Redesigning an antibody Fv against a ribonuclease P protein

Our target was the ribonuclease P protein component of Thermodesulfitimonas autotrophica: MILAARGRRGAWNLTRLSEQEFARVFRKGKRATAGAVVVYRAANGGIGPRVGVAVSRKVGKAVRRNRIRRLLREAFRCNPDWFETGYDYVLLARETAAGEGYQDIARQVREALRRLT

Our starting Fv, numbered sequentially along each chain, was: VH: QVQLQQSGPELVRPGVSVKISCKGSGYTITKYYMHWVKQSHAKSLEWIGVFKPGDGYINYNQKFKGRATMTVDKSSSTAYMELARLTSEDSAIYYCARFTLLSKSPLLIAYWGQGTSVTVSS VL: DIVLTQSPASLAVSLGQRATISCRASESLSKYRDSIFNWFQQKPGQPPKLLISAVSNRQSGVPARFIGSGSGTDFSLNIHPVEEDDTAMYFCQQMSVTPHTFGGGTKLEIK

This is the structural model for those sequences.
């Protein structure tokens, strides 16, 4: 039997990618773009999905970048089923993300993920 | 349904290589991580490594690195593990296995091949 | 490498009694992102069969008398009541870090 989501049972811990893991995803990952969001993914050896976020410095000052980082992390936290086990991901927001809200960011994340395969 | 069918028993001399096959059916072999595991009579199971052909991901247990080679022939949906420079300590049953962790939780789905007996004798 | 030490190496249990199999990790699995810890059963001439994943989650078709528990370094598989069909080798496994490792195995026999 496949024990899929009938409710949460021992969900994956949400953790940040290490610097080395983050760099590996950029170096080896496949990428796709939707709107202001670029998504990279690379195989991680078969463990649960791990997600890192990055925001272009061209988005603005630290407060604006931190807001966009939170929106990207929220897209993963609220939608873990969008992300496949066995992959590490980096969600990158480009400068055009600066004024966007959660719904638009999340939609772009989902579309970029769809385009990856 | 997922099935992993391995090649038959091998009787070989020390110093040569053996190449074991594992034919996957019921799924797309390049889309999943394939593991290889050794089981000797006197020892527990030893993990040899993992390969995801579609992404090119390979990780070998250091104990087998340089002697074990994992490959896939996509056209025949068949994974291979070749072990070189065999000694009597390599006499064992070798398994291919598909271990897949679920997206929402660390719950495992496991499929095993039936095992391939390798006997190394002089 | 994380060494998993199973104890006992073998045990004989009367039908209907309790069997307890311990698995100790050489370092805490809690230090890793997730404690990916499984139990397998293996009968003669067969490949291993997954019984329990994620420490305590029984696979489909596995009877409720199989109970996995533990955390950190100490994990156990409890079988109660033991039945004739439970005669097998049992292995613990961790996948929290590579190389993935297995315990040395425990042979359960019914008296």
């Amino acid at each position: 039997m496949i024990l899929a989501a009938r409710g949460r049972r021992g969900a994956w811990n949400l953790t940040r990618l290490s610097e080395q893991e983050f760099a590996r995803v950029f170096r080896k990952g496949k990428r796709a773009t939707a709107g202001a969001v670029v998504v990279y993914r690379a195989a991680n050896g078969g463990i649960g999905p791990r997600v890192g976020v990055a925001v272009s410095r061209k988005v603005g000052k630290a407060v604006r970048r931190n807001r966009i980082r939170r929106l990207l992390r929220e897209a993963f936290r609220c939608n873990p089923d969008w992300f496949e086990t066995g992959y590490d991901y980096v969600l990158l927001a480009r400068e055009t993300a600066a004024g966007e809200g959660y719904q638009d960011i999340a939609r772009q994340v989902r579309e970029a993920l769809r385009r990856l395969t | 349904q997922v099935q992993l069918q391995q090649s038959g028993p091998e009787l070989v001399r020390p110093g040569v290589s053996v190449k074991i096959s594992c034919k996957g059916s019921g799924y797309t072999i390049t889309k999943y991580y394939m593991h290889w595991v050794k089981q000797s009579h006197a020892k527990s199971l030893e993990w040899i490594g993992v390969f995801k052909p579609g992404d090119g991901y390979i990780n070998y247990n250091q104990k087998f690195k340089g002697r074990a080679t994992m490959t896939v022939d996509k056209s025949s949906s068949t994974a291979y593990m070749e072990l070189a420079r065999l000694t009597s300590e390599d006499s064992a049953i070798y398994y291919c296995a598909r271990f897949t962790l679920l997206s929402k939780s660390p719950l495992l789905i496991a499929y095993w091949g039936q095992g391939t007996s390798v006997t190394v004798s002089s | 490498d994380i060494v998993l030490t199973q104890s006992p190496a073998s045990l004989a249990v009367s039908l209907g009694q309790r069997a307890t199999i311990s698995c100790r990790a050489s370092e805490s699995l809690s230090k890793y992102r997730d404690s990916i810890f499984n139990w397998f059963q293996q009968k003669p001439g067969q490949p291993p069969k997954l019984l329990i994943s994620a420490v305590s989650n029984r696979q489909s078709g596995v009877p409720a008398r199989f109970i996995g528990s533990g955390s950190g370094t100490d994990f156990s598989l409890n079988i109660h009541p033991v039945e004739e069909d439970d005669t097998a080798m049992y292995f613990c496994q961790q996948m929290s870090v590579t190389p993935h490792t297995f315990g040395g195995g425990t042979k359960l026999e019914i008296k």

Nobody measured binding; every structure and effect here was a computed prediction.

Design 1. As for heavy-chain Tyr57 to Asn, the binder ended up with far worse predicted binding. In CDR-H2, the tyrosine had rested against the target's Ala43, Asn44 and Gly45. The variant could not be placed reliably, perhaps because a small amide could not cover that stretch as a ring did.

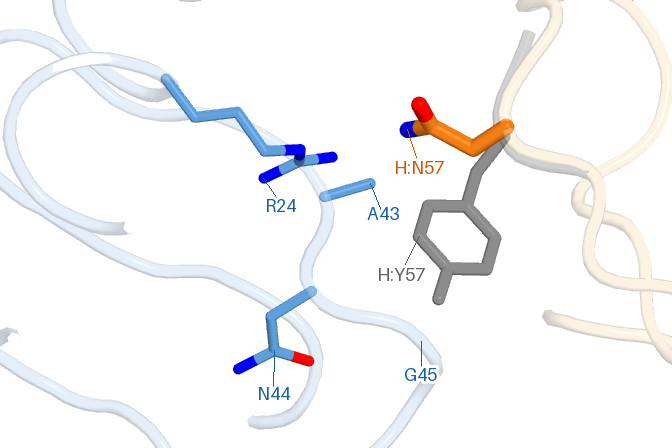
Heavy-chain Tyr57 (gray) to Asn (orange), overlaid on the earlier pose, with target Ala43, Asn44 and Gly45 (blue). The close-ups each come from a single predicted structure, whose polar contacts are dashed; some don't hold up in repeat predictions, and the text doesn't count them.

Design 2. The variant with heavy-chain Tyr33 to Arg and light-chain Asp34 to Glu was a far weaker predicted binder than the running best. Tyr33, in CDR-H1, had lain against the target's Gly45, Gly46 and Gly86, hydrogen-bonding to their backbone and that of Asn44. Asp34, in CDR-L1, had met the target's Trp12 and Asn13. No trustworthy pose emerged, and either replacement could have been responsible.

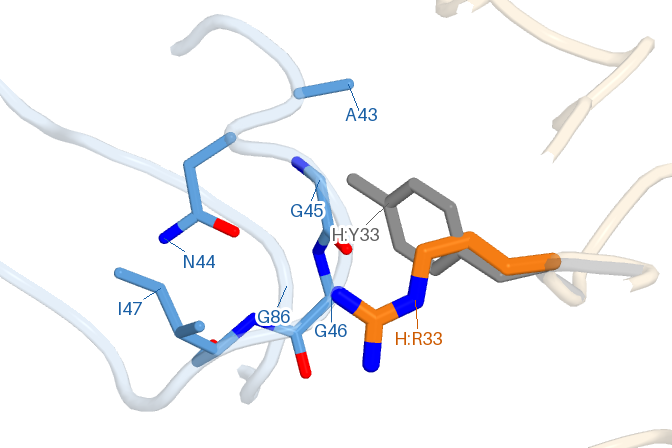
Heavy-chain Tyr33 to Arg, overlaid on the earlier pose, with target Asn44, Gly45, Gly46 and Gly86.

Design 3. Provided heavy-chain Leu101 to Val, light-chain Asp34 to Tyr and light-chain Thr98 to Pro were present, the binder's hold was predicted to tighten. In a shifted pose, Val101 in CDR-H3 kept the leucine's contacts with the target's Ile47 and Thr85 but lost Trp12. Tyr34 left the target's Trp12 and Asn13 to lie against Gly48 and hydrogen-bond to the backbone of Pro49. Position 98 had no lasting contact either way. Credit could not be divided, and we carried all three forward.

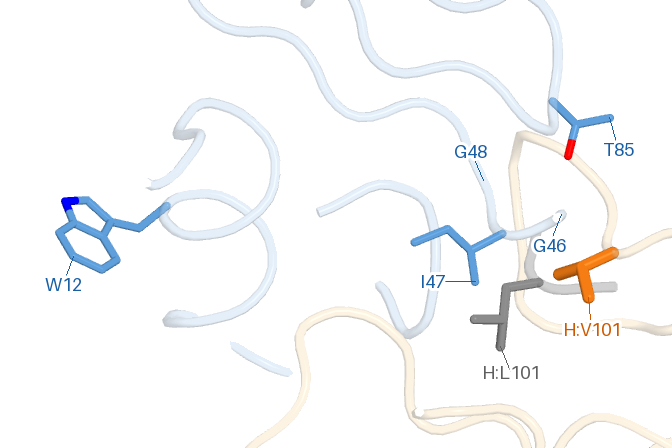
Heavy-chain Leu101 to Val, with target Trp12, Ile47 and Thr85.

Design 4. As for light-chain Pro99 to Leu, the binder ended up binding better in the prediction. Neither residue touched the target consistently, so contacts did not explain the gain. Removing proline's constraint may have let CDR-L3 settle differently, and the pose did move. This became the running best.

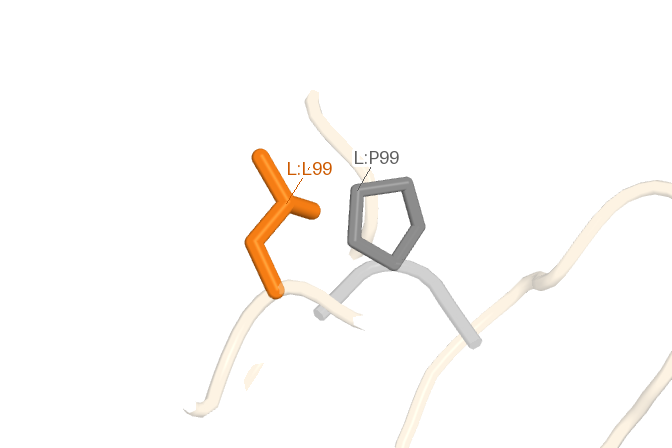
Light-chain Pro99 to Leu, with no target residue near enough to draw.

Design 5. The variant with heavy-chain Lys52 to Thr and light-chain Ser96 to Ile was a far weaker predicted binder than the running best, with no dependable pose. Lys52 had hydrogen-bonded to the target's Tyr87, while Ser96 had no regular partner. Threonine was plausibly too short to reach, although the isoleucine might also have disturbed CDR-L3.

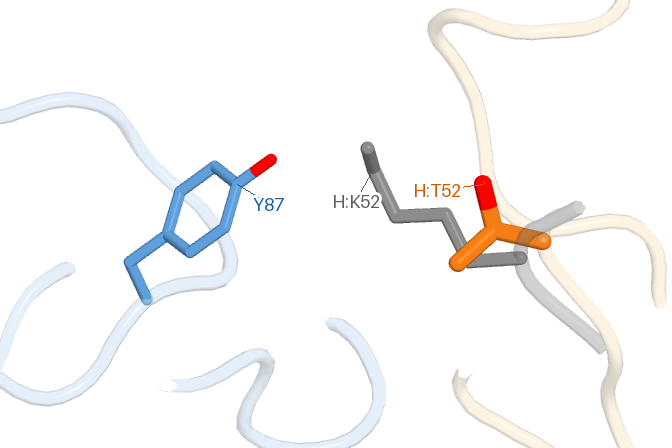
Heavy-chain Lys52 to Thr, overlaid on the earlier pose, with target Tyr87.

Design 6. Provided light-chain Arg33 to Gly was present, the binder's predicted grip stayed about the same. The arginine had touched the target's Arg16 and Leu17, bonding to the backbone of Arg16 but bringing like charges together. Glycine merely brushed Asn13 and Thr15 as the pose moved. Lost contact and relieved repulsion may have cancelled out. We kept the arginine.

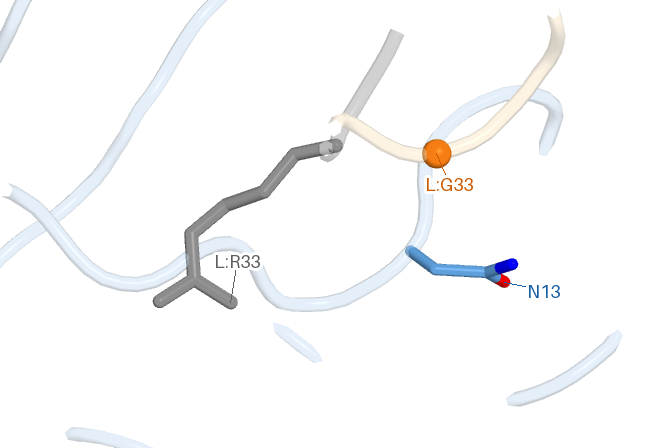
Light-chain Arg33 to Gly, with the old binder overlaid on the new pose, near target Asn13.

Design 7. As for heavy-chain Tyr33 to Ser and Asp55 to Thr, the binder ended up with far worse predicted binding and no reliable placement. Serine kept a hydroxyl but lacked the ring that had covered the target's glycines. Asp55, in CDR-H2, had nestled against the target's Ala43 and Tyr87, hydrogen-bonding to the latter. Either change could have mattered.

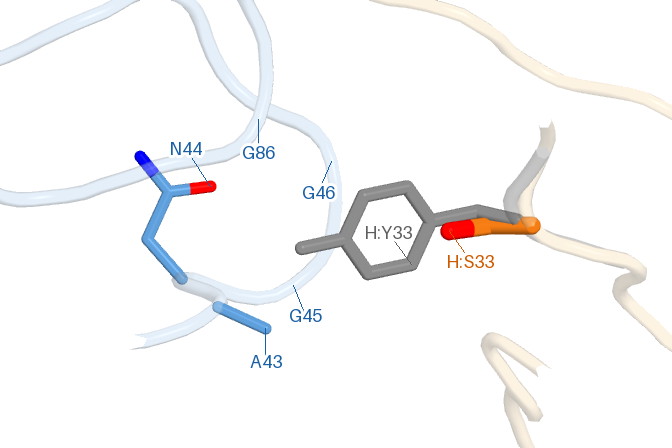
Heavy-chain Tyr33 to Ser, overlaid on the earlier pose, with target Gly45, Gly46 and Gly86.

Design 8. The variant with heavy-chain Asp55 to Ile, heavy-chain Ser105 to Trp and light-chain Arg33 to Ala was a far weaker predicted binder than the running best. Its position on the target was uncertain. Isoleucine could not hydrogen-bond to the target's Tyr87, and tryptophan added bulk where serine had only grazed Trp12. Since Arg33 had already proved dispensable, the heavy-chain replacements were the likelier causes.

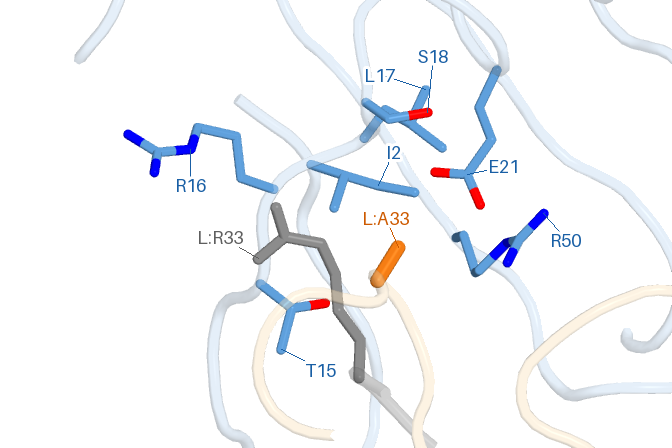
Light-chain Arg33 to Ala, with target Arg16, Leu17 and Glu21.

Design 9. Provided heavy-chain Asp55 to Asn, heavy-chain Ser103 to Pro and light-chain Met95 to Ser were present, the binder's predicted hold loosened greatly. The Fv docked differently. Asn55 lost the target's Tyr87 and only skimmed Ala43. Pro103 gave up the serine's backbone bond to the target's Trp12 and bonded to Thr85, while position 95 stayed marginal near Ile47. Losing the aspartate's charge may have hurt, but it was not tested alone here.

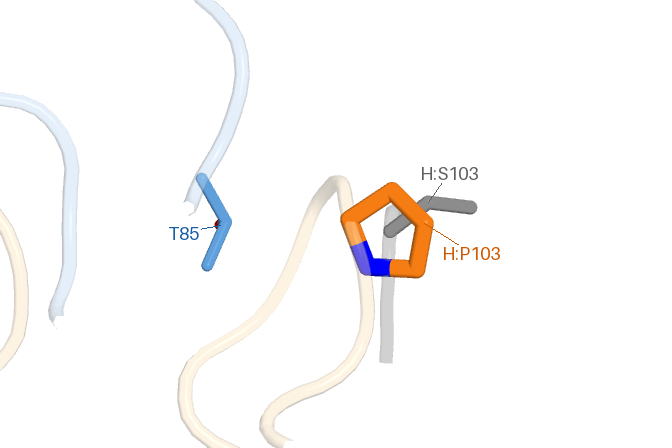
Heavy-chain Ser103 to Pro, with the old binder overlaid on the new pose, near target Thr85.

Design 10. As for heavy-chain Ser103 to Gln and Lys104 to Arg, the binder ended up with better predicted binding. Serine had contacted the target's Trp12 and Thr85; the longer glutamine instead hydrogen-bonded to the backbone of Asp81 and Phe83 and leaned on Phe83 and Glu84. Arginine preserved the lysine's salt bridge to the target's Asp81. The new contacts suggested a benefit from glutamine's reach, though neither replacement was isolated. Both joined the running best.

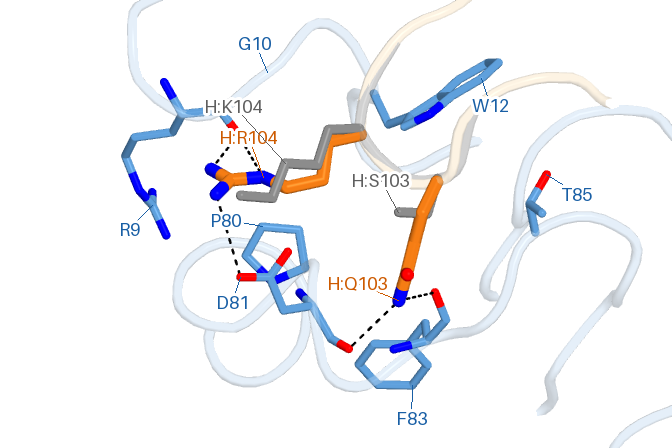
Heavy-chain Ser103 to Gln and Lys104 to Arg, with target Trp12, Asp81, Phe83 and Thr85.

Design 11. The light-chain His100 to Thr variant was a weaker predicted binder than the running best. Histidine had only grazed the target's Gly45, and threonine made no lasting contact. The pose moved and heavy-chain Gln103 no longer leaned on the target's Phe83, so the histidine may have helped position the Fv.

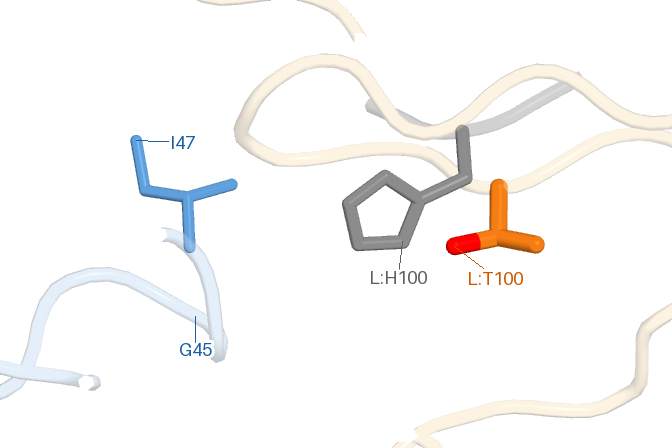
Light-chain His100 to Thr, with target Gly45 and Ile47.

Design 12. Provided heavy-chain Pro53 to Ala and light-chain Arg33 to Gly were present, the binder's hold was predicted to loosen. Position 53 had no steady partner, and position 33 touched the target only lightly, before and after. In the shifted pose, heavy-chain Tyr33 stopped resting on the target's Gly86, and heavy-chain Gln103 exchanged its bond to Asp81 for one to Thr85. Proline may have braced CDR-H2, although the glycine had been neutral only in an earlier background.

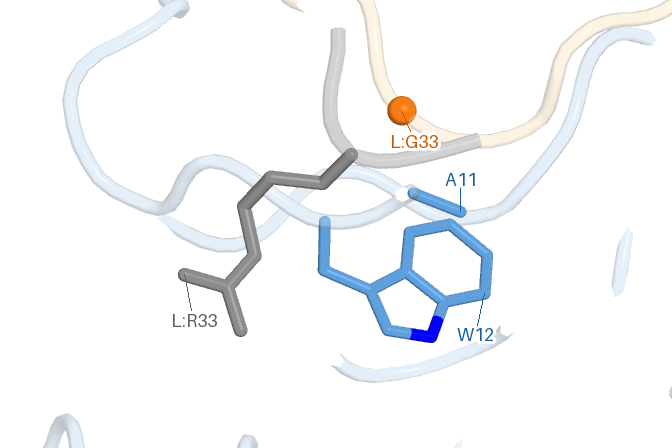
Light-chain Arg33 to Gly, with the old binder overlaid on the new pose, near target Ala11 and Trp12.

Design 13. As for heavy-chain Ser105 to Thr and light-chain Val97 to Thr, the binder ended up with worse predicted binding. Ser105 had by now formed a backbone hydrogen bond to the target's Trp12, which threonine lost. Position 97 still just brushed the target's Ile47. The Fv moved and heavy-chain Asp55 let go of the target's Tyr87; either replacement might have caused that.

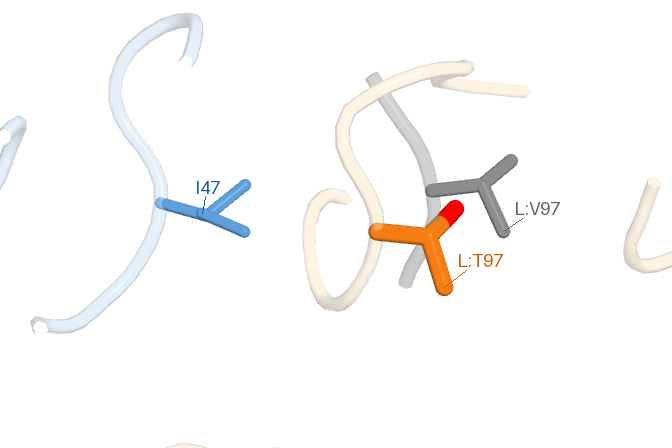
Light-chain Val97 to Thr, with target Ile47.

Design 14. The variant with heavy-chain Ser105 to Thr and light-chain His100 to Val was a weaker predicted binder than the running best. The bond to the target's Trp12 vanished again, as did the light touch on Gly45, and the pose shifted. Threonine's branching may have suited CDR-H3 poorly, but replacing His100 had already been costly by itself.

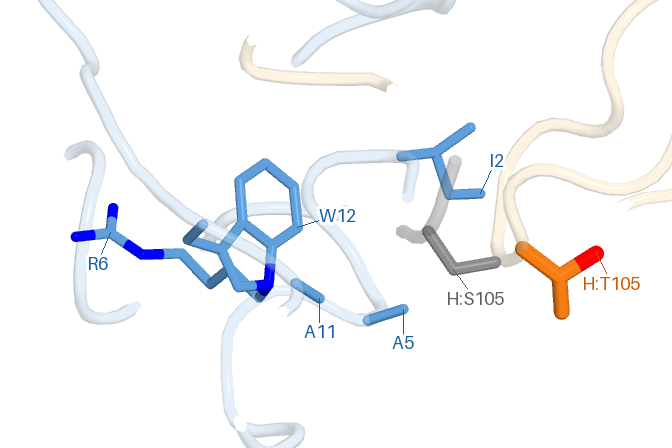
Heavy-chain Ser105 to Thr, with target Ala11 and Trp12.

Design 15. Provided heavy-chain Pro106 to Gly was present, the binder's predicted hold loosened. Proline had sat against the target's Trp12, and glycine offered nothing in its place. Heavy-chain Val101 also lost its bond to the target's Thr85, and Gln103 stopped leaning on Phe83. The proline probably supplied both nonpolar surface and loop stiffness.

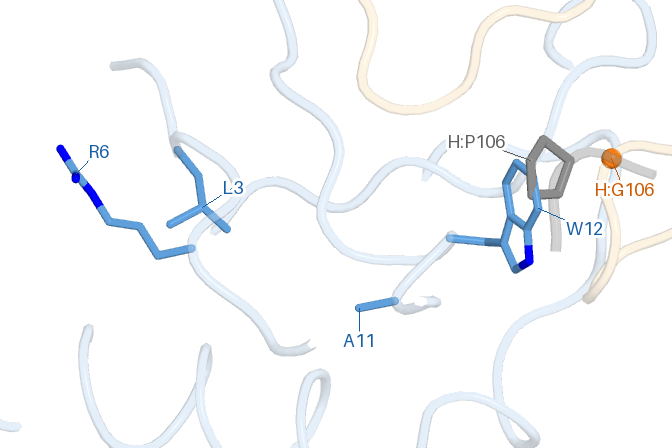
Heavy-chain Pro106 to Gly, with target Ala11 and Trp12.

Design 16. As for light-chain Val97 to Thr alone, the binder ended up binding worse in the prediction. Both residues just grazed the target's Ile47, but the pose shifted, and heavy-chain Lys52 and Asp55 lost their hydrogen bonds to the target's Tyr87. A hydroxyl may have suited that nonpolar neighbour less than a methyl did, and this replacement could have accounted for design 13.

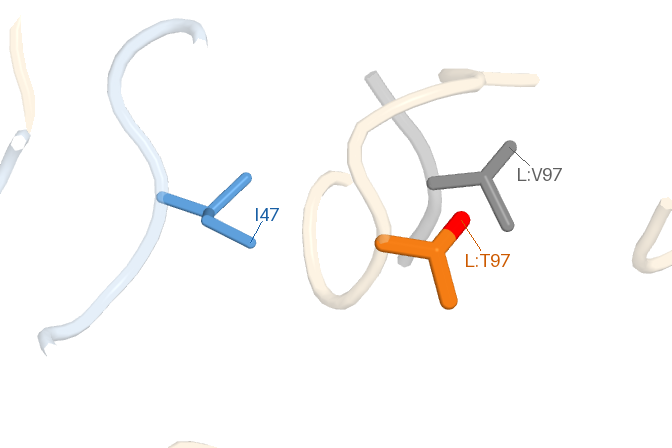
Light-chain Val97 to Thr, with target Ile47.

Design 17. The heavy-chain Asp55 to Leu variant was a far weaker predicted binder than the running best and could not be placed with confidence. Leucine resembled aspartate in shape but could not hydrogen-bond to the target's Tyr87. This isolated result, consistent with the threonine, isoleucine and asparagine variants, suggested that the carboxylate itself mattered.

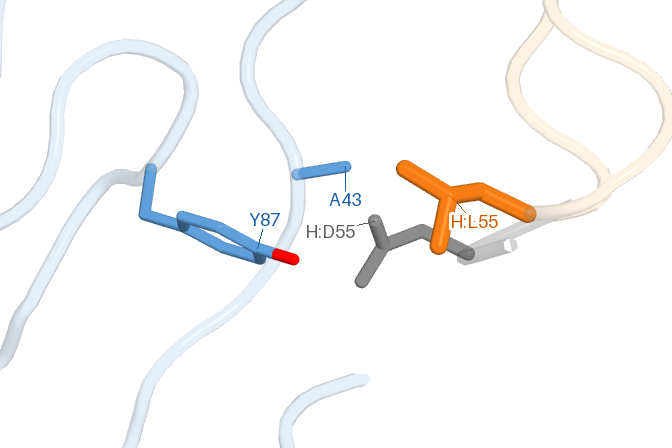
Heavy-chain Asp55 to Leu, overlaid on the earlier pose, with target Ala43 and Tyr87.

The overall best was design 10, carrying heavy-chain Val101, Gln103 and Arg104 and light-chain Tyr34, Pro98 and Leu99. Its predicted binding was far better than the starting Fv's, with moderate confidence in the interface.

Its sequence was: VH: QVQLQQSGPELVRPGVSVKISCKGSGYTITKYYMHWVKQSHAKSLEWIGVFKPGDGYINYNQKFKGRATMTVDKSSSTAYMELARLTSEDSAIYYCARFTVLQRSPLLIAYWGQGTSVTVSS VL: DIVLTQSPASLAVSLGQRATISCRASESLSKYRYSIFNWFQQKPGQPPKLLISAVSNRQSGVPARFIGSGSGTDFSLNIHPVEEDDTAMYFCQQMSVPLHTFGGGTKLEIK

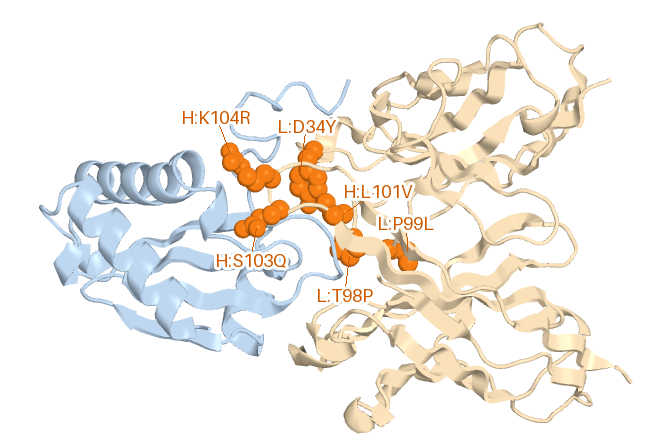
The final complex, with the target pale blue, the binder pale orange and the changed side chains as orange spheres.

So what did this target want? The predictions favored heavy-chain tyrosines at 33 and 57 over its glycine-rich loop, with heavy-chain Lys52 and especially Asp55 hydrogen-bonding to its Tyr87. In CDR-H3, they favored nonpolar Val101 against the target's Ile47, Gln103 reaching exposed backbone, a positive charge at 104 for the target's Asp81, and Ser105 and Pro106 beside its Trp12. Light-chain Tyr34 finished against the target's Trp12, Thr15 and Arg50, and light-chain Ile36 against Ile47. Several of these preferences rested on combined replacements.

The predictions argued against shrinking the heavy-chain tyrosines, removing the carboxylate at heavy-chain 55 or putting glycine at heavy-chain 106. They also favored keeping light-chain Val97 and His100 and choosing leucine over proline at light-chain 99, positions that made little contact yet seemed to set how the Fv sat.